Interviewer: The target is a BON domain-containing protein from Hyphomicrobiales: MAWWIPGSRDVINGIAVTPPEQDAPILVEEAVRLALEKDPLVDAAQVRVGVRRRVVRLTGWTKTEAIRAAAEADAWFVFSVDDVINEIEVGS

The starting nanobody, numbered sequentially, is: QVQLQESGGGLVQAGGSLRLSCAASGNITSSDPMGWYRQAPGKEREFVAGIVGDYTRYADSVKGRFTISRDNAKNTVYLQMNSLKPEDTAVYYCAATDGERRRRYWGQGTQVTVSS

Computed backbone of the complex, before any changes:
Amino acid sequence: MAWWIPGSRDVINGIAVTPPEQDAPILVEEAVRLALEKDPLVDAAQVRVGVRRRVVRLTGWTKTEAIRAAAEADAWFVFSVDDVINEIEVGS
Amino acid sequence: QVQLQESGGGLVQAGGSLRLSCAASGNITSSDPMGWYRQAPGKEREFVAGIVGDYTRYADSVKGRFTISRDNAKNTVYLQMNSLKPEDTAVYYCAATDGERRRRYWGQGTQVTVSS
Repeated sequence: MAWWIPGSRDVINGIAVTPPEQDAPILVEEAVRLALEKDPLVDAAQVRVGVRRRVVRLTGWTKTEAIRAAAEADAWFVFSVDDVINEIEVGS
Repeated sequence: QVQLQESGGGLVQAGGSLRLSCAASGNITSSDPMGWYRQAPGKEREFVAGIVGDYTRYADSVKGRFTISRDNAKNTVYLQMNSLKPEDTAVYYCAATDGERRRRYWGQGTQVTVSS
């Protein structure tokens, strides 16, 4: 399945149509990354953020489950996020 | 199915206070994120405050003035809004995330109007 590519033009019935730019993945990714960076519990350097449409995928590592849960909550609190897939590993 | 009911909005003078309530029905627990968002006319809906368990977060524009809290027995989240400013005027929406179904649910919104 091909991912949506920002800036692509679609042609429908011979008429060029520009898709609406509602919540570009890069803007969602930046908002989530900023939220993680502002969280003193989370070492943002240890967490990777991936975004497709409005679904956020978190990978990487945190020291505790509490920190992993905080990172997920930070992503959920971003308005333009529809789902969070938390694949962060916990080391103890 | 989750339903959210906001209350407590209204008209208040600048410097005043309001307390918003959001009662959740359905299978929402204290481990599910809940939060408040707002949308002023002509602007995008923005995060205000969020809570999951004992963890809370605030938008920079409301830190020190707004407090989010949760009553787990009533499955209700509150937003205490102090030192209100005209720029806080917006429709305030409650949201809850059902981690089991991985969906976010929204309330109908409650209007807060702060006059100078």

Designer: All structures and binding outcomes here are computed, not measured.

Interviewer: What's the predicted binding outcome of p.Gly50Thr?

Designer: A large reduction. The binder's Gly50, in CDR2, only grazes target Phe77, and with threonine no reliable complex emerges. There may be little room for a side chain.

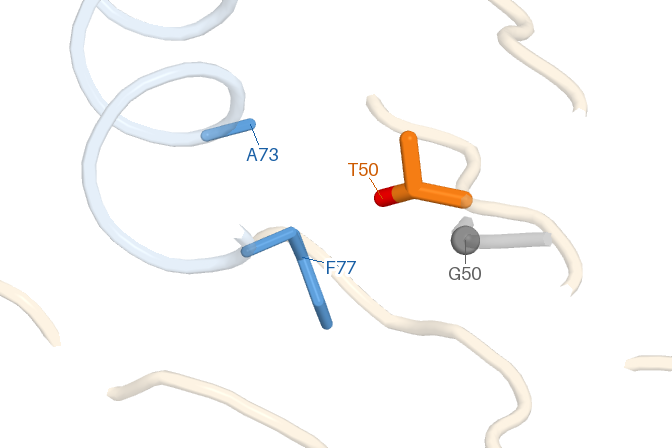
The p.Gly50Thr mutation near target Ala73 and Phe77, with the old residue gray, the new orange and the target blue. In every panel, a dashed line is a polar contact in that particular model; the text counts only contacts that most of the models share.

Interviewer: How do p.Thr97Met and p.Arg104Ala together affect the computed favourability of binding?

Designer: It falls steeply, and the pose becomes uncertain. In CDR3, Thr97 rests against target Trp76, while Arg104 hydrogen-bonds to the target backbone at Trp76, Val78, Phe79 and Val81. Alanine cannot supply those bonds, though either mutation could be responsible.

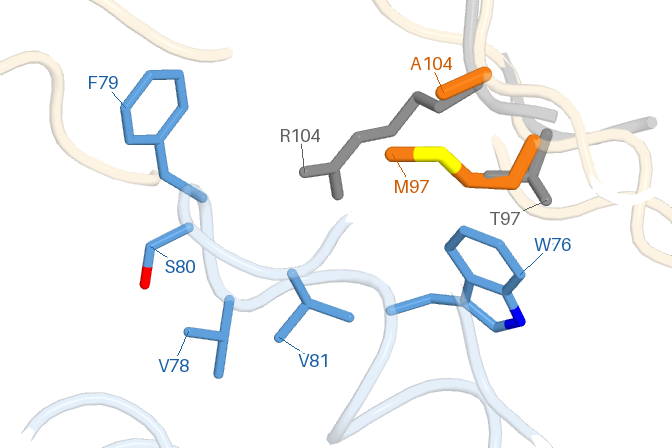
The p.Thr97Met and p.Arg104Ala mutations on the earlier pose, near target Trp76 and Val78 to Val81.

Interviewer: What happens to binding with p.Arg102Gly and p.Arg104Lys?

Designer: It is predicted to deteriorate, with no dependable pose. Glycine removes CDR3's salt bridge to target Asp83 and its hydrogen bond to the Val84 backbone. Lysine keeps the charge at 104 but lacks arginine's broad array of hydrogen-bond donors.

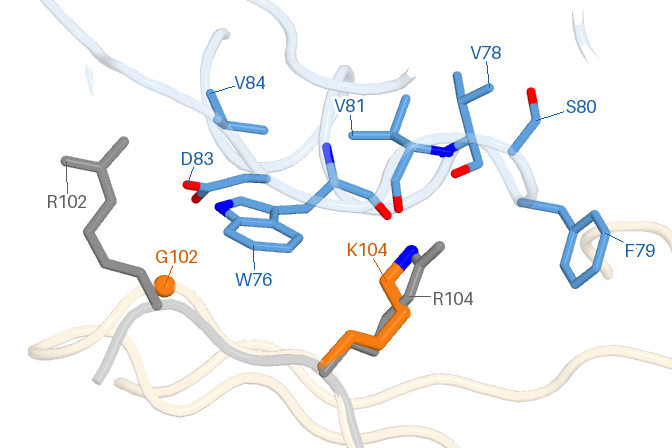
The p.Arg102Gly and p.Arg104Lys mutations on the earlier pose, near target Trp76, Val81, Asp83 and Val84.

Interviewer: Does p.Ile51Pro give better predicted affinity than the incumbent, our best design so far?

Designer: No, far poorer, and the binder cannot be placed reliably. Its Ile51 hardly meets target Phe77, so lost contact explains little. Proline may distort the strand leading into CDR2.

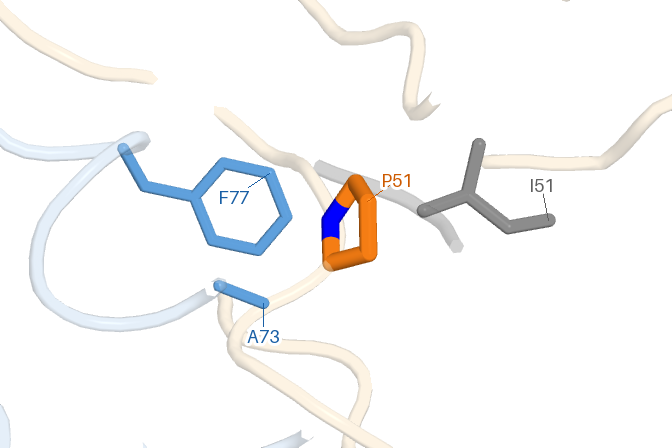
The p.Ile51Pro mutation on the earlier pose, near target Ala73 and Phe77.

Interviewer: What's the modelled outcome of p.Thr97Ile?

Designer: A large improvement, making this the incumbent. Both residues lie against target Trp76, but the pose shifts and the binder's Arg104 now leans on that tryptophan too. Isoleucine keeps threonine's branched shape while replacing its hydroxyl with hydrocarbon, which probably suits the aromatic ring.

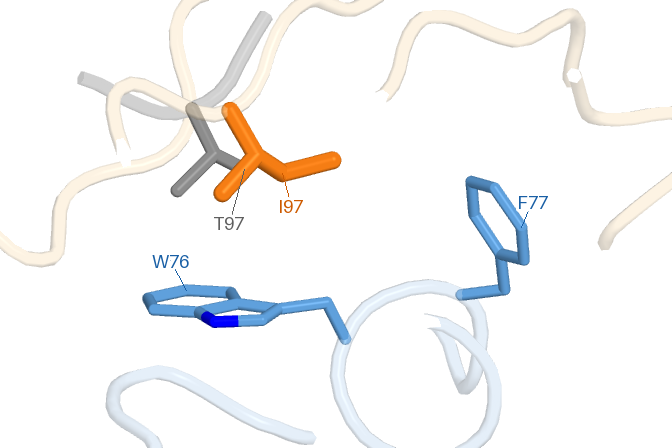
The p.Thr97Ile mutation beside target Trp76 and Phe77.

Interviewer: How does p.Ile97Trp affect predicted favourability?

Designer: It drops sharply. Tryptophan still meets target Trp76, but the binder moves. Its Pro33, Val52 and Tyr55 gain contacts, while Arg104 loses its hold on Trp76 and framework Tyr37 stops pressing against target Phe77. The larger ring seems to displace more useful interactions than it creates.

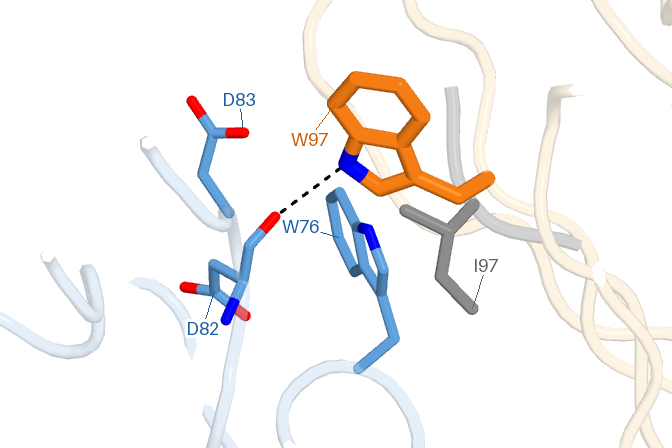
The p.Ile97Trp mutation near target Trp76, Asp82 and Asp83, with the old binder on the new pose.

Interviewer: What happens with p.Tyr55His and p.Arg104Glu?

Designer: Predicted binding deteriorates badly, leaving no credible pose. In the incumbent, CDR2's Tyr55 hydrogen-bonds to target Asp39 and Asp74 and contacts Leu41 and Ala70. Glutamate at 104 would offer negative charge to backbone carbonyls that need donors. That is a plausible cause, but this design cannot separate the mutations.

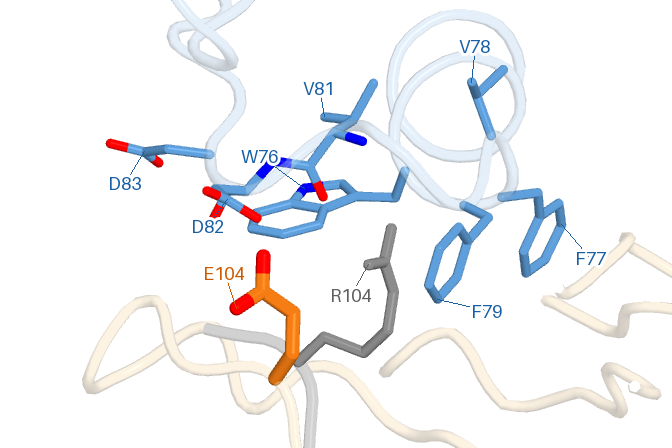
The p.Arg104Glu mutation on the earlier pose, near target Trp76 to Asp83.

Interviewer: Do p.Arg57Lys and p.Ile97Asn beat the incumbent's computed affinity?

Designer: No, they fall far below it. Lysine keeps CDR2's salt bridge to target Asp74 but loses arginine's contact with Asp39 and its bond to the Ala35 backbone. Asn97 adds a bond to the target's Val81 backbone, yet in the shifted pose the binder's Arg104 no longer leans on Trp76 or bonds to Phe79.

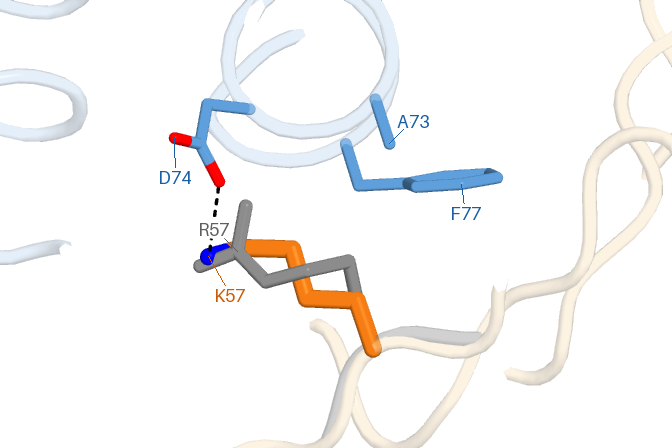
The p.Arg57Lys mutation near target Ala73, Asp74 and Phe77, with the old binder on the new pose.

Interviewer: What's the predicted outcome of p.Ile97Arg with p.Arg104Ser?

Designer: A large reduction. Arg97 takes over the backbone bonds to target Trp76 and Val81, but not those to Val78 and Phe79. The binder shifts, and its Ser104 pairs backbone to backbone with target Val11. Relocating the arginine apparently cannot replace the original arrangement.

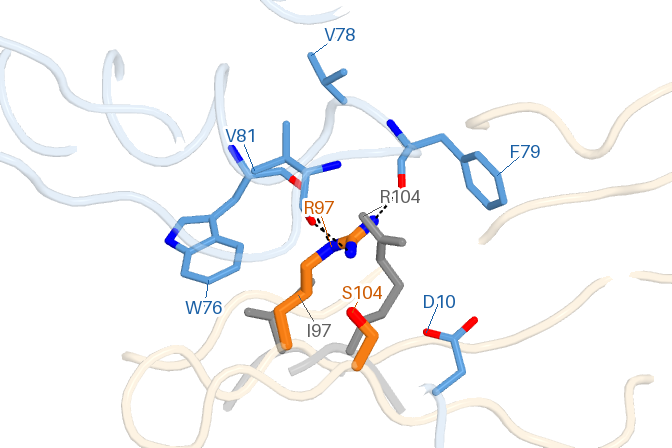
The p.Ile97Arg and p.Arg104Ser mutations near target Asp10, Trp76 and Val81, with the old binder on the new pose.

Interviewer: How is computed favourability affected by p.Arg103Phe and p.Arg104Trp?

Designer: It goes far down, with no trustworthy pose. The binder's Arg103 only brushes target Trp76, so I suspect the change at 104, where an indole would struggle to reproduce arginine's backbone bonds.

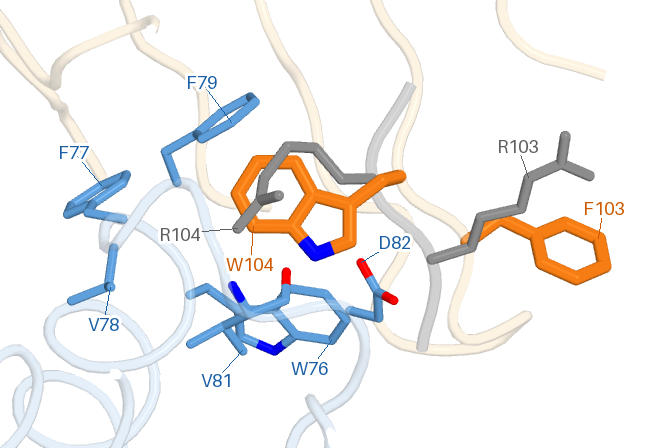
The p.Arg103Phe and p.Arg104Trp mutations on the earlier pose, near target Trp76 to Asp82.

Interviewer: What happens when the binder carries p.Arg57Leu and p.Ile97Thr?

Designer: Binding is expected to deteriorate greatly, and the pose is unresolved. Leucine cannot form the salt bridge to target Asp74, and threonine undoes the earlier gain beside target Trp76.

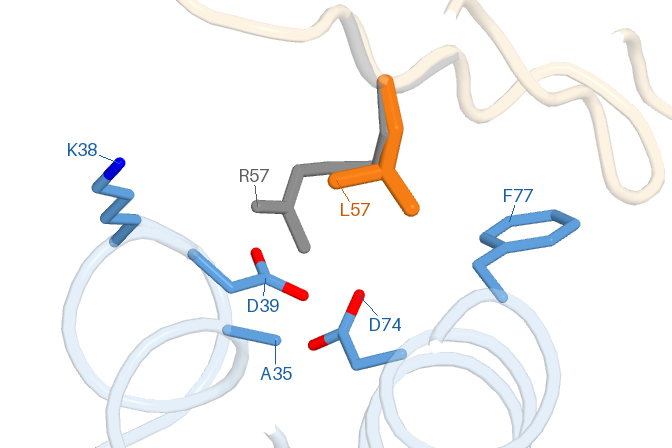
The p.Arg57Leu mutation on the earlier pose, near target Ala35, Asp39 and Asp74.

Interviewer: Do p.Met34Thr and p.Tyr55Lys give better predicted affinity?

Designer: No, much poorer, and the pose moves. CDR1 position 34 scarcely reaches target Phe77 either way. Lys55 keeps contact with target Leu41 but loses tyrosine's bonds to Asp39 and Asp74, forming no salt bridge despite its charge. Replacing Met34, usually a core residue, could also matter.

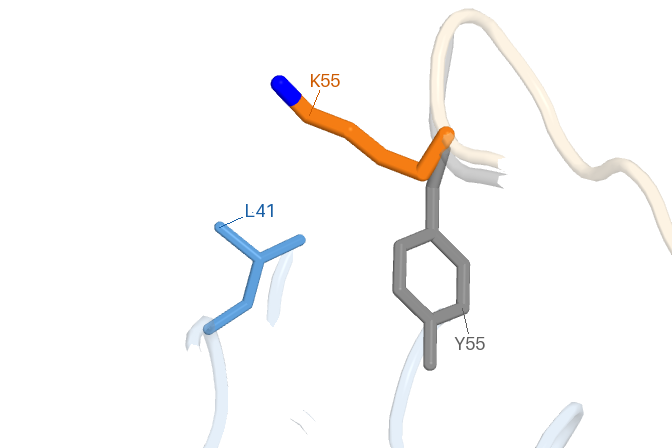
The p.Tyr55Lys mutation beside target Leu41, with the old binder on the new pose.

Interviewer: What's the modelled outcome of p.Arg57Leu alone?

Designer: A large reduction. The bond to the target's Ala35 backbone, the Asp39 contact and the Asp74 salt bridge all disappear, and leucine merely skims Asp74 and Phe77. This isolates Arg57's importance, probably as a long, charged partner for the acidic patch.

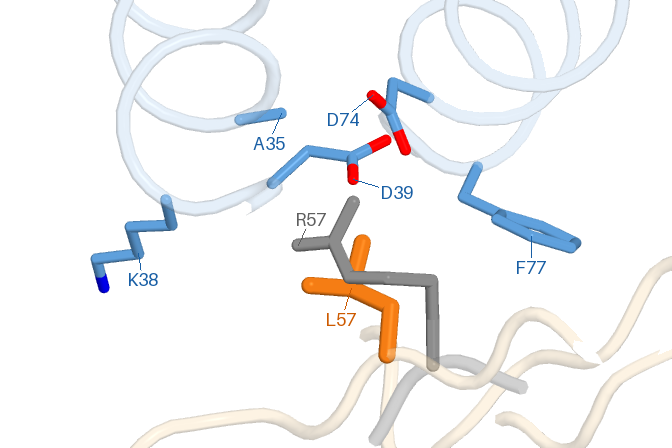
The p.Arg57Leu mutation near target Ala35, Asp39, Asp74 and Phe77.

Interviewer: How does p.Gly50Ser affect predicted favourability?

Designer: It falls a long way, although serine makes fuller contact with target Phe77 than glycine does. The contacts don't explain the loss. Taken with the threonine result, it suggests this position needs glycine's small size or flexibility.

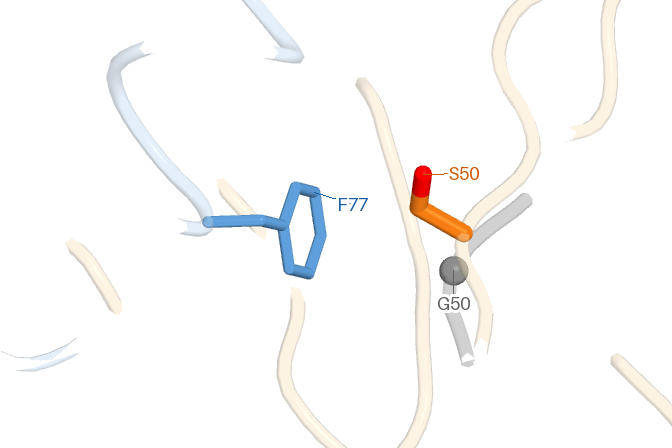
The p.Gly50Ser mutation beside target Phe77.

Interviewer: What happens with p.Ile97Pro?

Designer: Modelled binding deteriorates greatly. Proline still meets target Trp76, as the binder's Pro33 now does, but the shifted pose costs Tyr37 its packing against target Phe77. Simply touching Trp76 is not enough, and proline may also bend the base of CDR3.

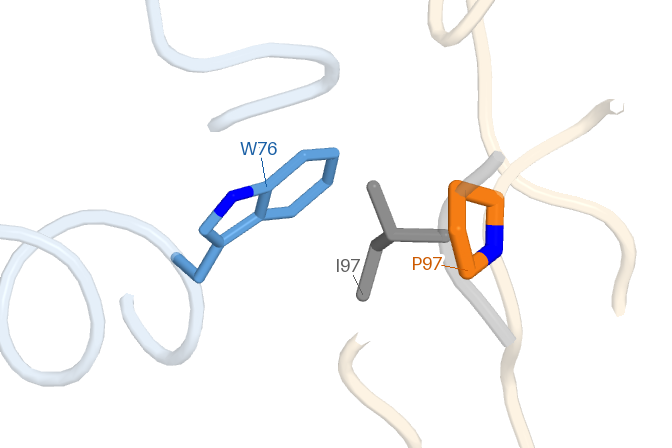
The p.Ile97Pro mutation beside target Trp76, with the old binder on the new pose.

Interviewer: Do p.Arg102Lys and p.Arg104Met improve on the incumbent's predicted affinity?

Designer: No, it is far poorer, with no convincing pose. Lysine could in principle still pair with target Asp83, whereas methionine has no side-chain donor for the target backbone. That points to 104 without proving it.

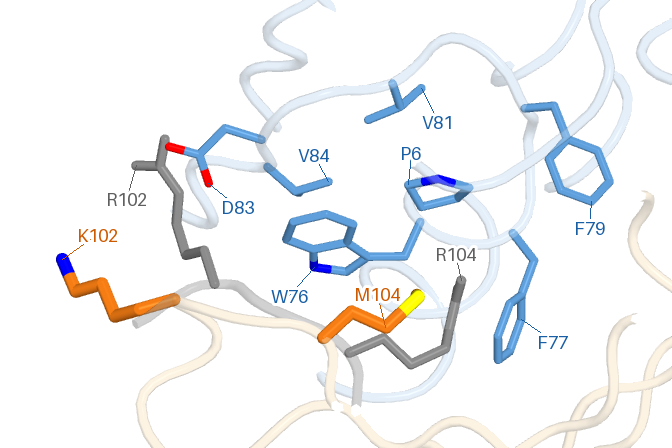
The p.Arg102Lys and p.Arg104Met mutations near target Trp76, Phe79, Val81 and Asp83.

Interviewer: What's the computed outcome of p.Tyr55Arg with p.Ile97Leu?

Designer: A large reduction. Like lysine, Arg55 contacts target Leu41 without bonding to either aspartate. Leu97 stays against target Trp76, but binder Tyr37 and Arg102 lose their packing with Phe77 and Asp83 respectively. The binder's Lys63 also approaches the target's like-charged Lys38. Either mutation could contribute.

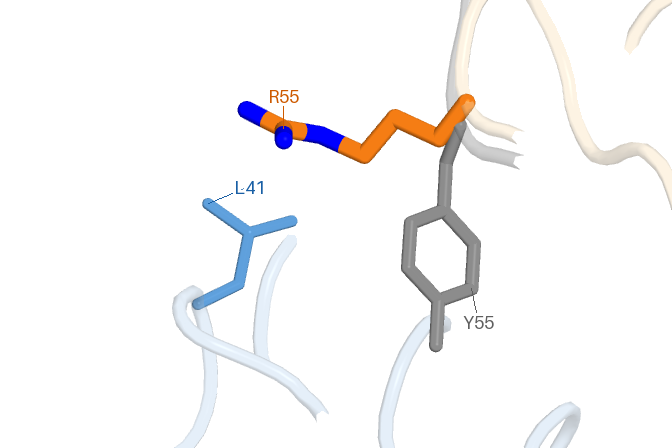
The p.Tyr55Arg mutation beside target Leu41, with the old binder on the new pose.

Interviewer: How is predicted favourability affected by p.Val52Ile and p.Gly99Met?

Designer: It goes up, and this becomes the incumbent. In CDR2, Val52 hardly reaches target Ala73, whereas isoleucine sits against Ala69 and Ala73. In CDR3, Gly99 has no lasting contact, whereas methionine meets target Glu72 and Ala73. Both plausibly cover more of the helix with nonpolar side chains, so neither gets sole credit.

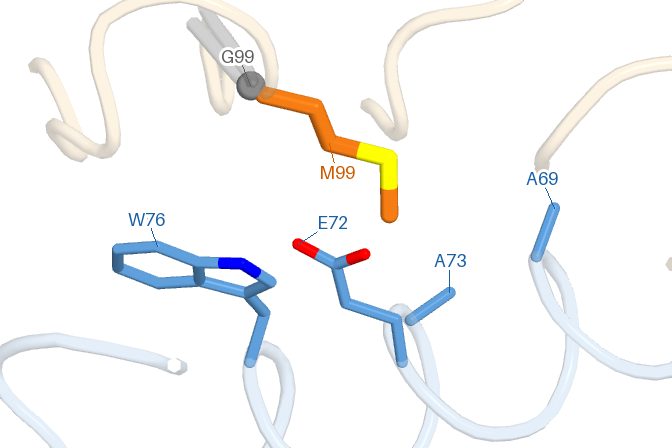
The p.Gly99Met mutation near target Ala69, Glu72, Ala73 and Trp76.

Interviewer: What happens with p.Asp54Thr and p.Tyr55His?

Designer: Predicted binding improves, so both are kept. By now the incumbent's Tyr55 contacts only target Leu41. Histidine retains that and hydrogen-bonds to Asp39, while binder Arg57 gains a bond to the Lys38 backbone and Ile97 reaches Phe77. Position 54 makes no steady contact either way, though removing its negative charge might help near an acidic surface. The earlier loss with His55 may therefore have come from the accompanying Glu104.

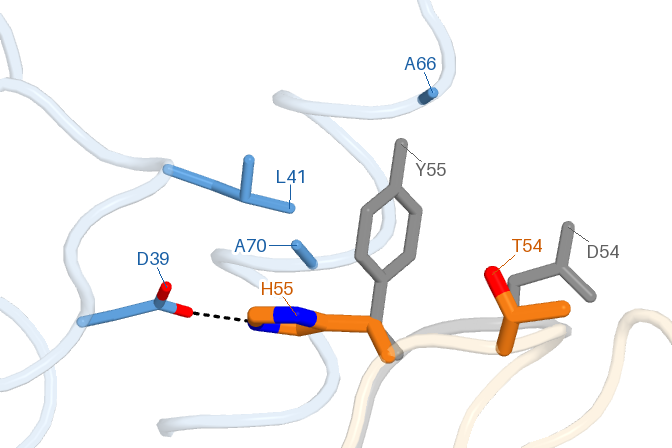
The p.Asp54Thr and p.Tyr55His mutations near target Asp39, Leu41, Ala66 and Ala70.

Interviewer: Which design is best overall?

Designer: That last one, carrying p.Val52Ile, p.Asp54Thr, p.Tyr55His, p.Thr97Ile and p.Gly99Met. It is predicted to bind far better than the start, with a confidently modelled interface.

Its sequence is: QVQLQESGGGLVQAGGSLRLSCAASGNITSSDPMGWYRQAPGKEREFVAGIIGTHTRYADSVKGRFTISRDNAKNTVYLQMNSLKPEDTAVYYCAAIDMERRRRYWGQGTQVTVSS

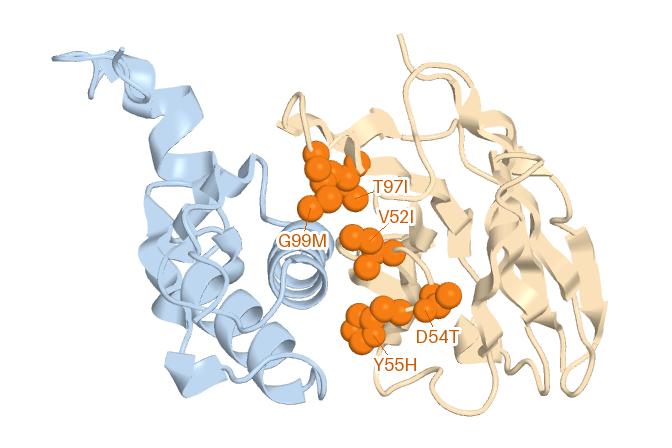
The final complex, with the target pale blue, the binder pale orange and side chains that differ from the start as orange spheres.

Interviewer: What does this target want from a binder?

Designer: The predictions favor nonpolar cover for its Trp76, Phe77 and Phe79, supplied by the binder's Pro33 and Ile97 and framework Tyr37, Arg45, Phe47 and Trp106. Position 97 does best with a medium-sized, branched hydrophobe. Ile52 and Met99 together extend that cover along the target helix.

Around this patch, they favor Arg57 for target Asp39 and Asp74, His55 alongside Thr54 for Asp39 and Leu41, Asp60 for Lys38, and Arg102 for Asp83. Arg104 donates hydrogen bonds to the target backbone at the helix end. Every design replacing it fares worse, although each also carries another mutation.

They argue against serine or threonine at 50, proline at 51 or 97, tryptophan at 97 and leucine at 57. Lysine and arginine at 55 also look unpromising, though neither appears alone.